Client: The target is a DUF2635 domain-containing protein from Pseudomonadota.

Target sequence: MYVKAAPGMKIRDPDLKDLLPDEGRDVPSSDYWHRRLRDGDVVEAEPPAAPVPKAEKAIKPDAPVTPR

Starting minibinder: GLTVEIEVDKEQLKTKESLKKVAEKVKEELAKNGFTDVDIEVVGDQIIGTKVRRGDKPKPLDIEVDEEKGKVTVEVYD

Modelled complex:
């Protein structure tokens, strides 16, 4: 899941042992990150316009191929 | 903001049990400075604080640990 720190917060990433950047980071769905979400320390965010995993491209067609 | 430095035995920073005791000391030191609701937890091998409350308003908290010097620095932001 992609999260970023709420305004004014400095949130440590326990896996990478650094601070979460302002633009946010894709983090595992762990108990730690769920607590950060529940407490309002981070918010779920849309990833920046960086490359998206190709899975979204794989489902791009809304008109599926119906050769039958 | 407020900065609090806490000296601990550097061996207390090497085990999860000792880290929990260090987290309790951090909470006590912050309480001495008027912060009574401190959000600190031990995650893996780390002490992570996120915020502290004094009255109604939470303030962001950051905890840096210097294992080599046995020092824990707590910074409370406005």
């Amino acid at each position: 899941m992609y999260v970023k720190a709420a305004p004014g917060m400095k949130i440590r990433d326990p896996d990478l042992k650094d601070l979460l950047p302002d633009e946010g980071r894709d983090v595992p769905s762990s108990d730690y990150w769920h607590r950060r979400l529940r407490d309002g320390d981070v918010v779920e965010a849309e990833p920046p316009a960086a490359p998206v995993p190709k899975a979204e491209k794989a489902i791009k067609p809304d008109a599926p191929v119906t050769p039958r | 903001g407020l900065t609090v430095e806490i000296e601990v035995d550097k061996e207390q920073l090497k085990t999860k049990e000792s880290l929990k005791k260090v987290a309790e000391k951090v909470k006590e030191e912050l309480a001495k400075n008027g912060f009574t609701d401190v959000d600190i937890e031990v995650v893996g091998d780390q002490i992570i604080g996120t915020k502290v409350r004094r009255g109604d308003k939470p303030k962001p908290l950051d905890i840096e640990v210097d294992e080599e010097k046995g020092k824990v620095t707590v910074e409370v932001y406005d």

Consultant: Every structure and effect here is a computed prediction, with no experiment to confirm it.

Client: What happens with binder swaps D39->L, I63->Q and Y77->W?

Consultant: That variant is a poorer predicted binder. Originally, binder D39 forms a salt bridge with target R36 while sitting near the target's acidic D39 and D41. I63 grazes target R12, and Y77 rests against target K10. Leucine cannot keep the bridge, but the variant has no reliable placement, so the cause is uncertain. The starting design remains the current lead.

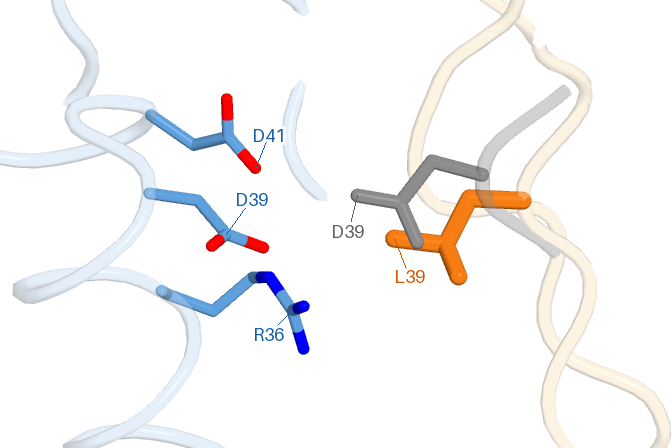
D39->L near target R36, D39 and D41, with the old side chain gray, the new one orange and target residues blue. Dashes in these pictures mark polar contacts in a single prediction; the discussion ignores those that don't recur across predictions.

Client: What about K21->A?

Consultant: It is predicted to be harmless. Neither lysine nor alanine at this second-helix position steadily touches the target. With no gain, the swap is not kept.

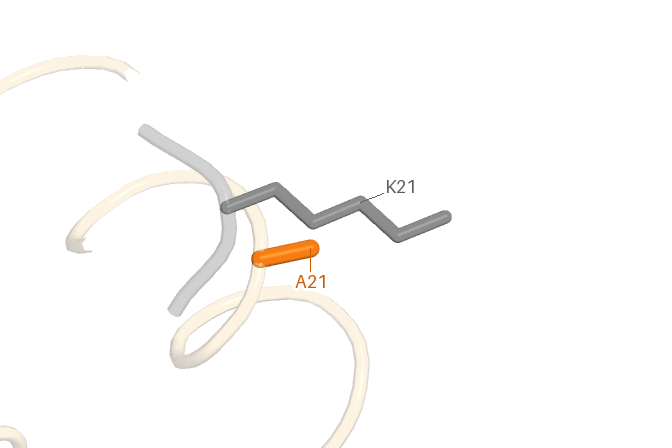
K21->A, with no target residue close enough to draw.

Client: And Q12->L?

Consultant: It is predicted to be tolerated, and the current lead stays. This first-helix side chain goes from polar to hydrophobic without engaging the target in either form.

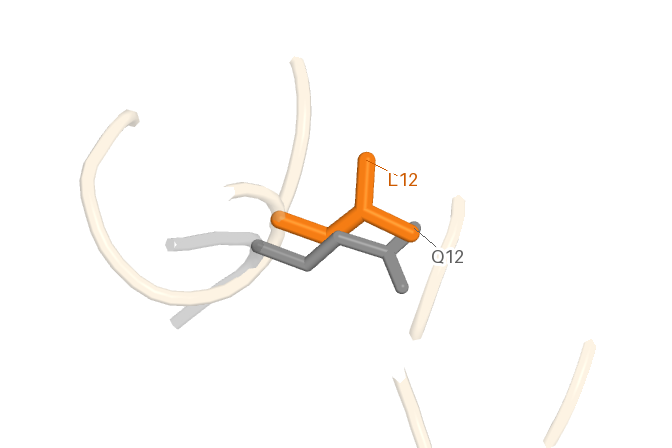
Q12->L, with no target residue nearby.

Client: Suppose Q12->L comes with G1->S and K25->R?

Consultant: The calculation is indifferent, so none is kept. None of these positions holds a target contact before or after. Binder T50 newly meets target D41, to no evident benefit.

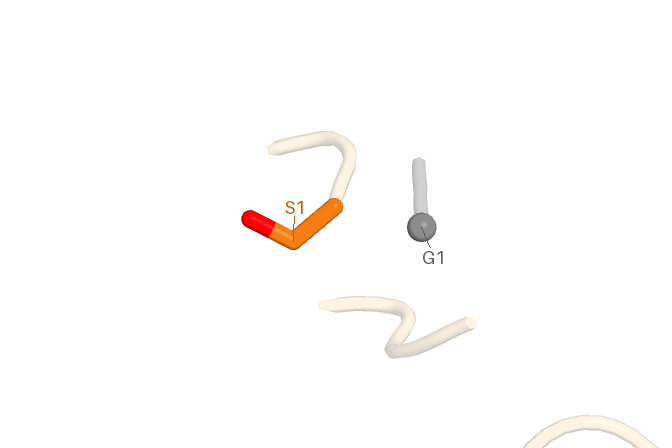
G1->S, with no target residue in range.

Client: How do L19->K, G44->K and D56->N fare?

Consultant: They are predicted to be advantageous, and this variant becomes the current lead. Loop residue G44 has no steady contact, whereas lysine lies against target D15 and forms a salt bridge with it. A long, positive side chain suits that acidic partner. Binder T50 also trades target R36 for target D41. Positions 19 and 56 stay off the interface, making K44 the likeliest contributor, though this variant does not isolate it.

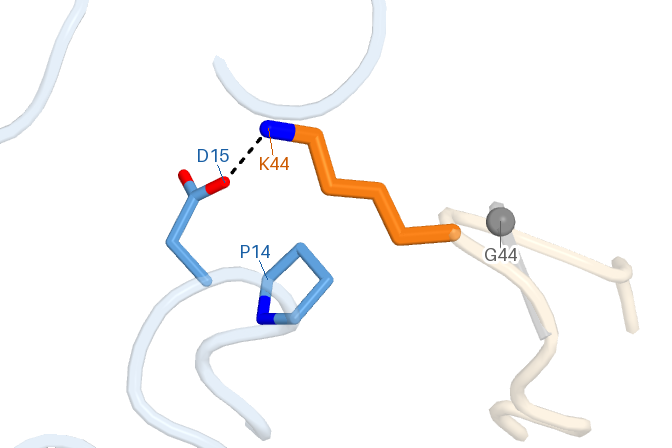
G44->K beside target P14 and D15.

Client: What about G1->S, V4->I and T36->H?

Consultant: The calculation strongly favors them, and all three join the current lead. Positions 1 and 4 lie in the first strand and 36 in a loop. None steadily touches the target before or after, so the contacts do not explain the gain.

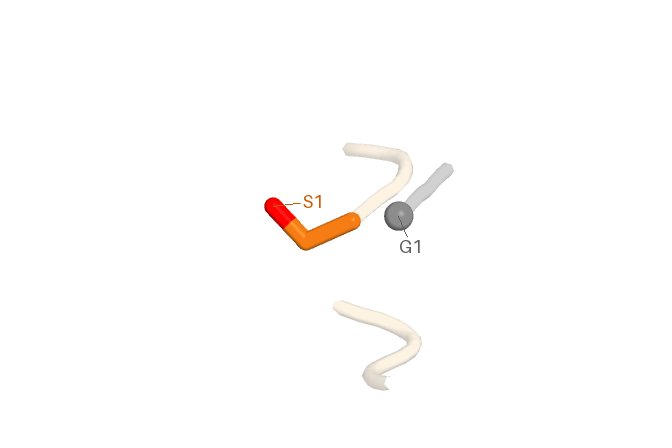
G1->S, with no target residue near enough to show.

Client: And Q46->Y, T50->K and I63->E?

Consultant: Together they are predicted to be very damaging. In the third strand, Q46 hydrogen-bonds to the backbone of target P14 and nestles against target P14 and K17, while T50 touches target D41. I63 only brushes target R12. Tyrosine may fit poorly where glutamine's slimmer amide sits, but the variant cannot be placed confidently, and no single swap can be blamed.

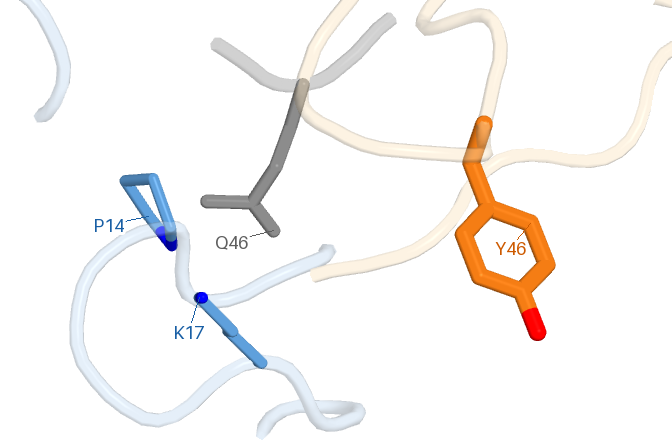
Q46->Y near target P14 and K17, with the variant laid onto the earlier pose.

Client: What do I48->W, T50->I and Y77->W do?

Consultant: They make a much poorer predicted binder. I48 sits against target R12, P14 and Y32, T50 against target D41, and Y77 against target K10. All three replacements are larger, so crowding is plausible, although there is no dependable pose in which to check it.

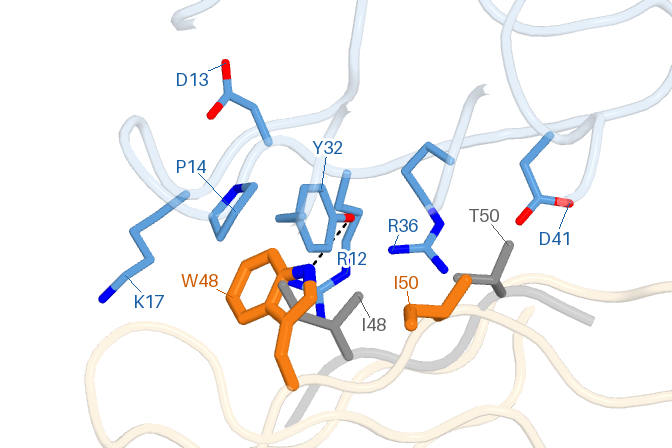
I48->W and T50->I among target R12, D13, P14, K17, Y32, R36 and D41.

Client: How about K44->G, R54->V and I63->V?

Consultant: This variant is strongly disfavored by the calculation. Glycine gives up the packing and salt bridge with target D15, and binder E41 loses its contact with target Y32. A new bridge from binder D45 to target K17 apparently fails to compensate. Position 54 stays out of contact and 63 still skims target R12, which points toward the lost lysine.

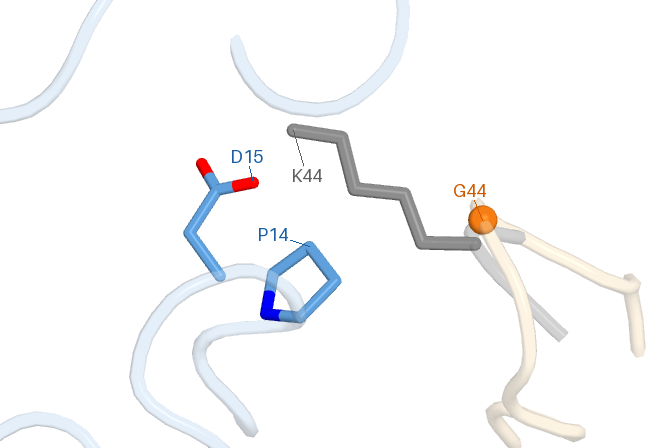
K44->G beside target P14 and D15.

Client: And T50->W, P60->Q and D62->Q?

Consultant: They are predicted to be very harmful. In the current lead, T50 meets target D41, while on the fourth strand P60 rests on target M9 and D62 pairs with target R12. The swaps add bulk, remove a rigid ring and neutralize a charge. Any of these could matter, and no trustworthy pose emerges to separate them.

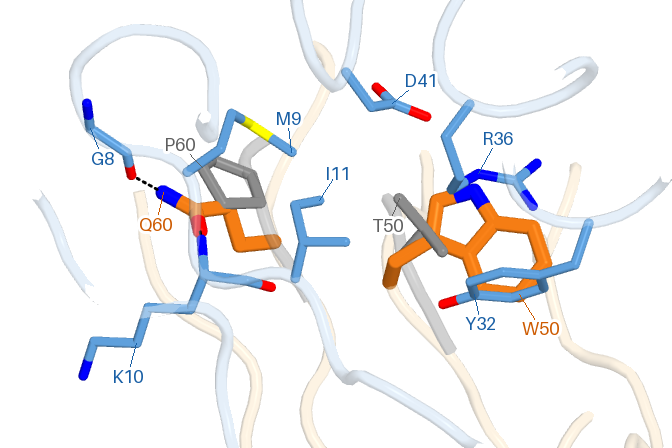
T50->W and P60->Q near target G8, M9, K10, I11, Y32, R36 and D41.

Client: What comes of K44->F, I48->E and L61->D?

Consultant: The result is a far poorer predicted binder, with an uncertain placement. Phenylalanine cannot replace the salt bridge to target D15, and glutamate puts a charge where I48 meets the rings of target P14 and Y32. L61 hardly reaches target K10, so aspartate there might instead disturb the binder's fold. These are possibilities only.

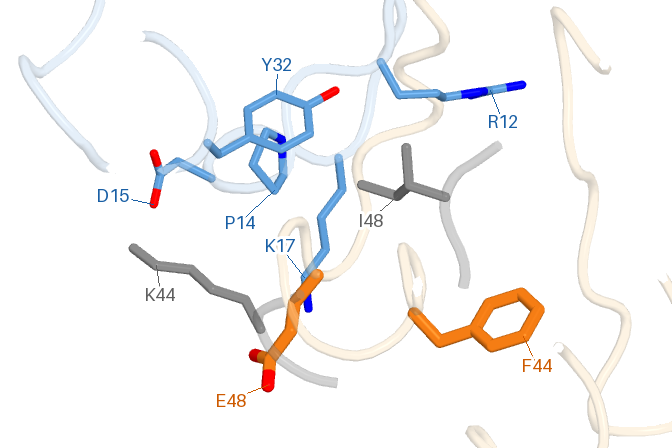
I48->E and K44->F near target R12, P14, D15, K17 and Y32, with the variant laid onto the earlier pose.

Client: What about D39->G, V43->M, T50->Y and E64->D?

Consultant: The calculation heavily disfavors them. The pose shifts, and Y50 gains a backbone hydrogen bond with target R12, a hydrogen bond to target R36, and packing against target Y32 and R36. However, G39 loses the salt bridge to target R36, the shorter D64 loses the one to target R12, and M43 keeps target Y32 but leaves target P14. Binder K44 also parts from target D15, and Q46 loses its hydrogen bond. The new contacts seem not to repay those losses.

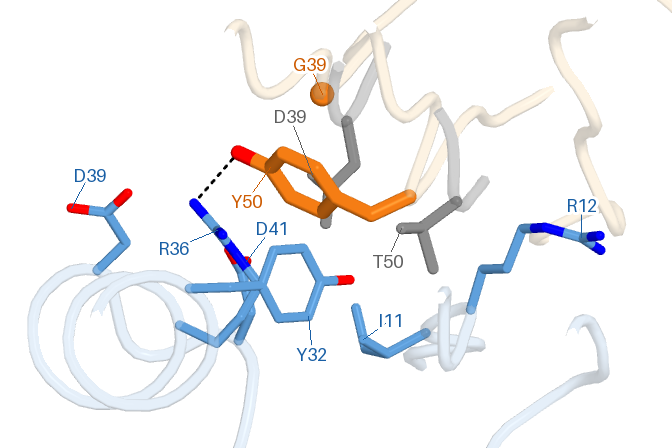
T50->Y and D39->G near target I11, R12, Y32, R36, D39 and D41, with the old binder laid onto the new pose.

Client: And L61->I?

Consultant: It is predicted to be helpful and enters the current lead. Both side chains only graze target K10, while binder K51 gains packing against target D39. Isoleucine generally suits strands and may subtly adjust this one, but its own contacts do not explain the benefit.

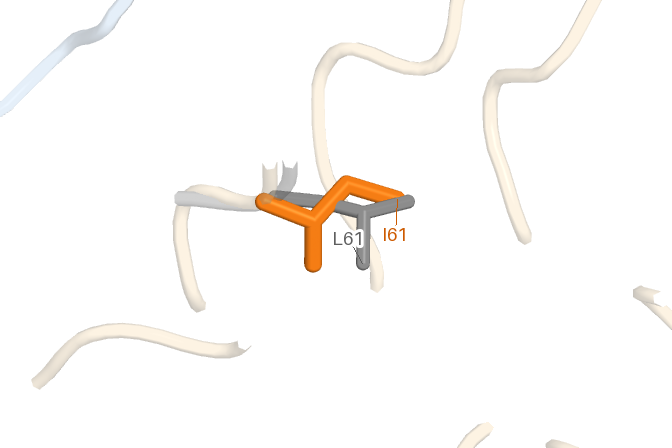
L61->I, with no target residue close enough to draw.

Client: How do L2->M, Q12->L, K27->R and E75->R fare?

Consultant: They give a better predicted binder, which becomes the current lead. Positions 2 and 75 lie in strands and 12 and 27 in helices, all without steady target contacts before or after. Q12->L is neutral alone in the starting design, and the source of this gain is unclear.

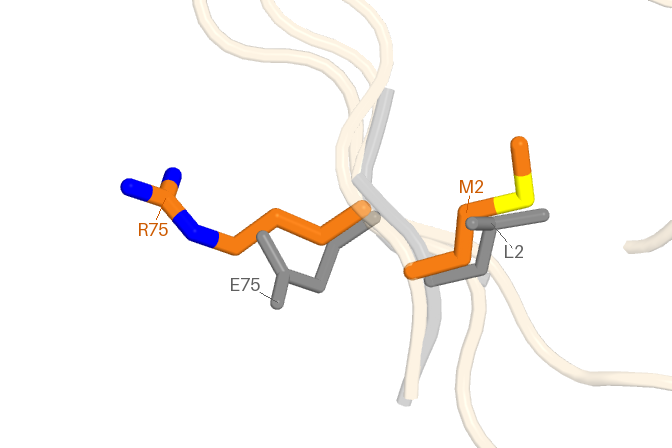
L2->M and E75->R, with no target residue nearby.

Client: What does K44->G do alone?

Consultant: It is predicted to be very damaging. The packing and salt bridge with target D15 vanish, binder Q46 loses packing on target P14, and P60 leaves target G8. Binder D45 again pairs with target K17 without rescuing the variant. This isolates the value of K44, which may also steady other contacts.

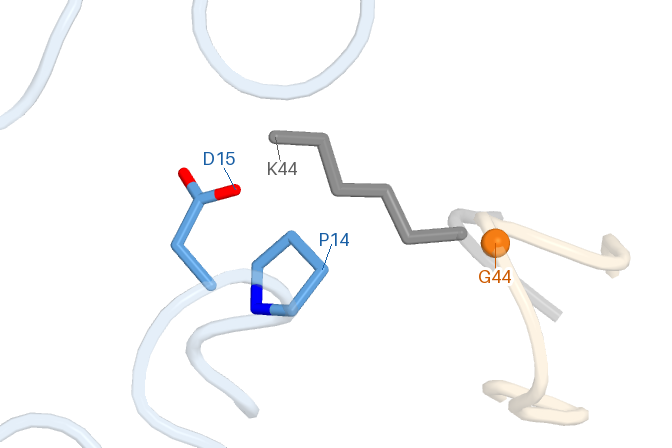
K44->G next to target P14 and D15.

Client: And P60->R?

Consultant: That swap is strongly disfavored by the calculation. Proline fits against the target loop at G8 and M9, whereas the arginine variant has no convincing placement. A compact, rigid ring probably suits this spot better than a long positive chain near target K10.

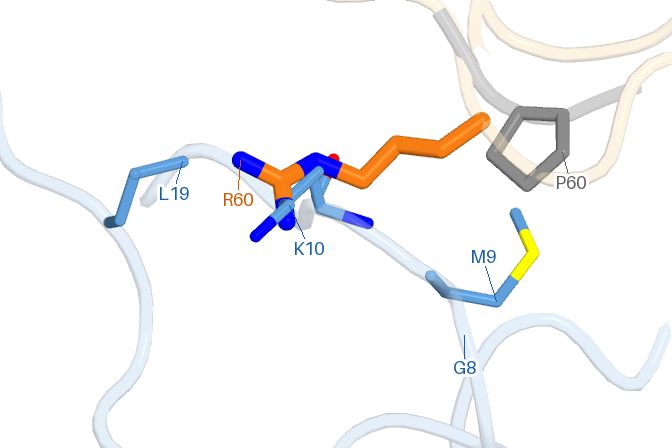
P60->R near target G8, M9, K10 and L19, with the variant laid onto the earlier pose.

Client: What about D39->R, E41->K and E64->L?

Consultant: They are predicted to be very harmful. Binder D39 bridges to target R36, E41 to target R35 and R36, and E64 to target R12. The variant adopts a different pose, with R39 and K41 out of contact and L64 just brushing target D41. Reversing or removing the charges that face these arginines likely undoes the match.

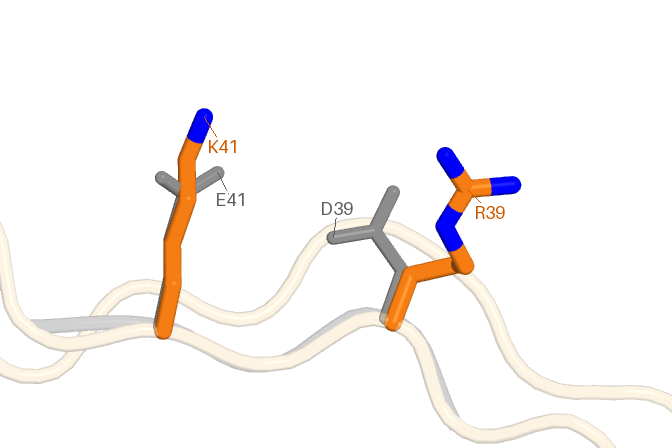
D39->R and E41->K, with the old binder laid onto the new pose and no target residue nearby.

Client: And E41->A?

Consultant: It makes a much poorer predicted binder. This second-strand glutamate lies against Y32 and bridges to R35 and R36, all helical target residues. Alanine holds none of them, suggesting that reach and negative charge matter here.

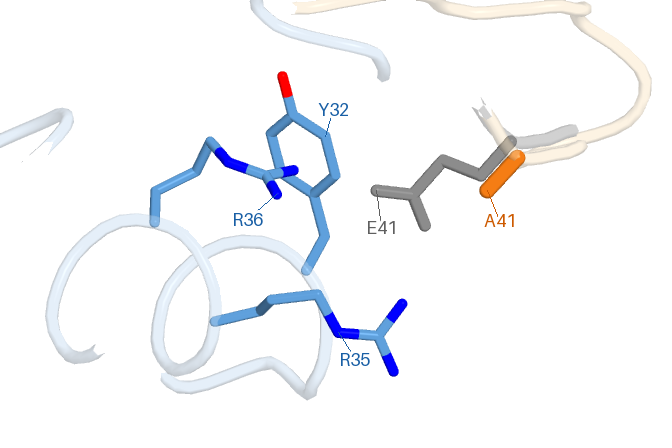
E41->A facing target Y32, R35 and R36.

Client: Which design comes out best, and what does this target want?

Consultant: The current lead is a far better predicted binder than the start. It carries G1->S, L2->M, V4->I, Q12->L, L19->K, K27->R, T36->H, G44->K, D56->N, L61->I and E75->R, and its interface is modelled with confidence.

Final sequence: SMTIEIEVDKELLKTKESKKKVAEKVREELAKNGFHDVDIEVVKDQIIGTKVRRGNKPKPIDIEVDEEKGKVTVRVYD

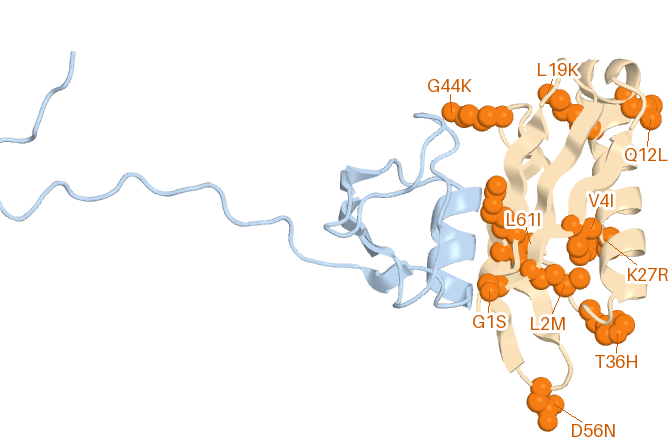
The final complex, with the target pale blue, the binder pale orange and side chains that differ from the start as orange spheres.

Consultant: The predictions favor strands and a loop that match the target's charges. Single swaps give the clearest support for glutamate at binder position 41 facing target R35 and R36, lysine at 44 facing target D15, and proline at 60 against target G8 and M9. Isoleucine is also preferred over leucine at 61.

Contacts and combined swaps suggest the rest. They point to acids at 39 for target R36 and at 62 and 64 for target R12, and to lysine at 51 for target D39 and D41. Modest hydrophobic side chains at 43 and 48 cover target P14 and Y32, glutamine at 46 bonds to the target backbone, and tyrosine at 77 rests on target K10.

The predictions disfavor stripping or reversing the paired charges, and combinations that add bulk at 46, 48 and 50. Some favored swaps lie away from the interface, so contacts alone are an incomplete guide.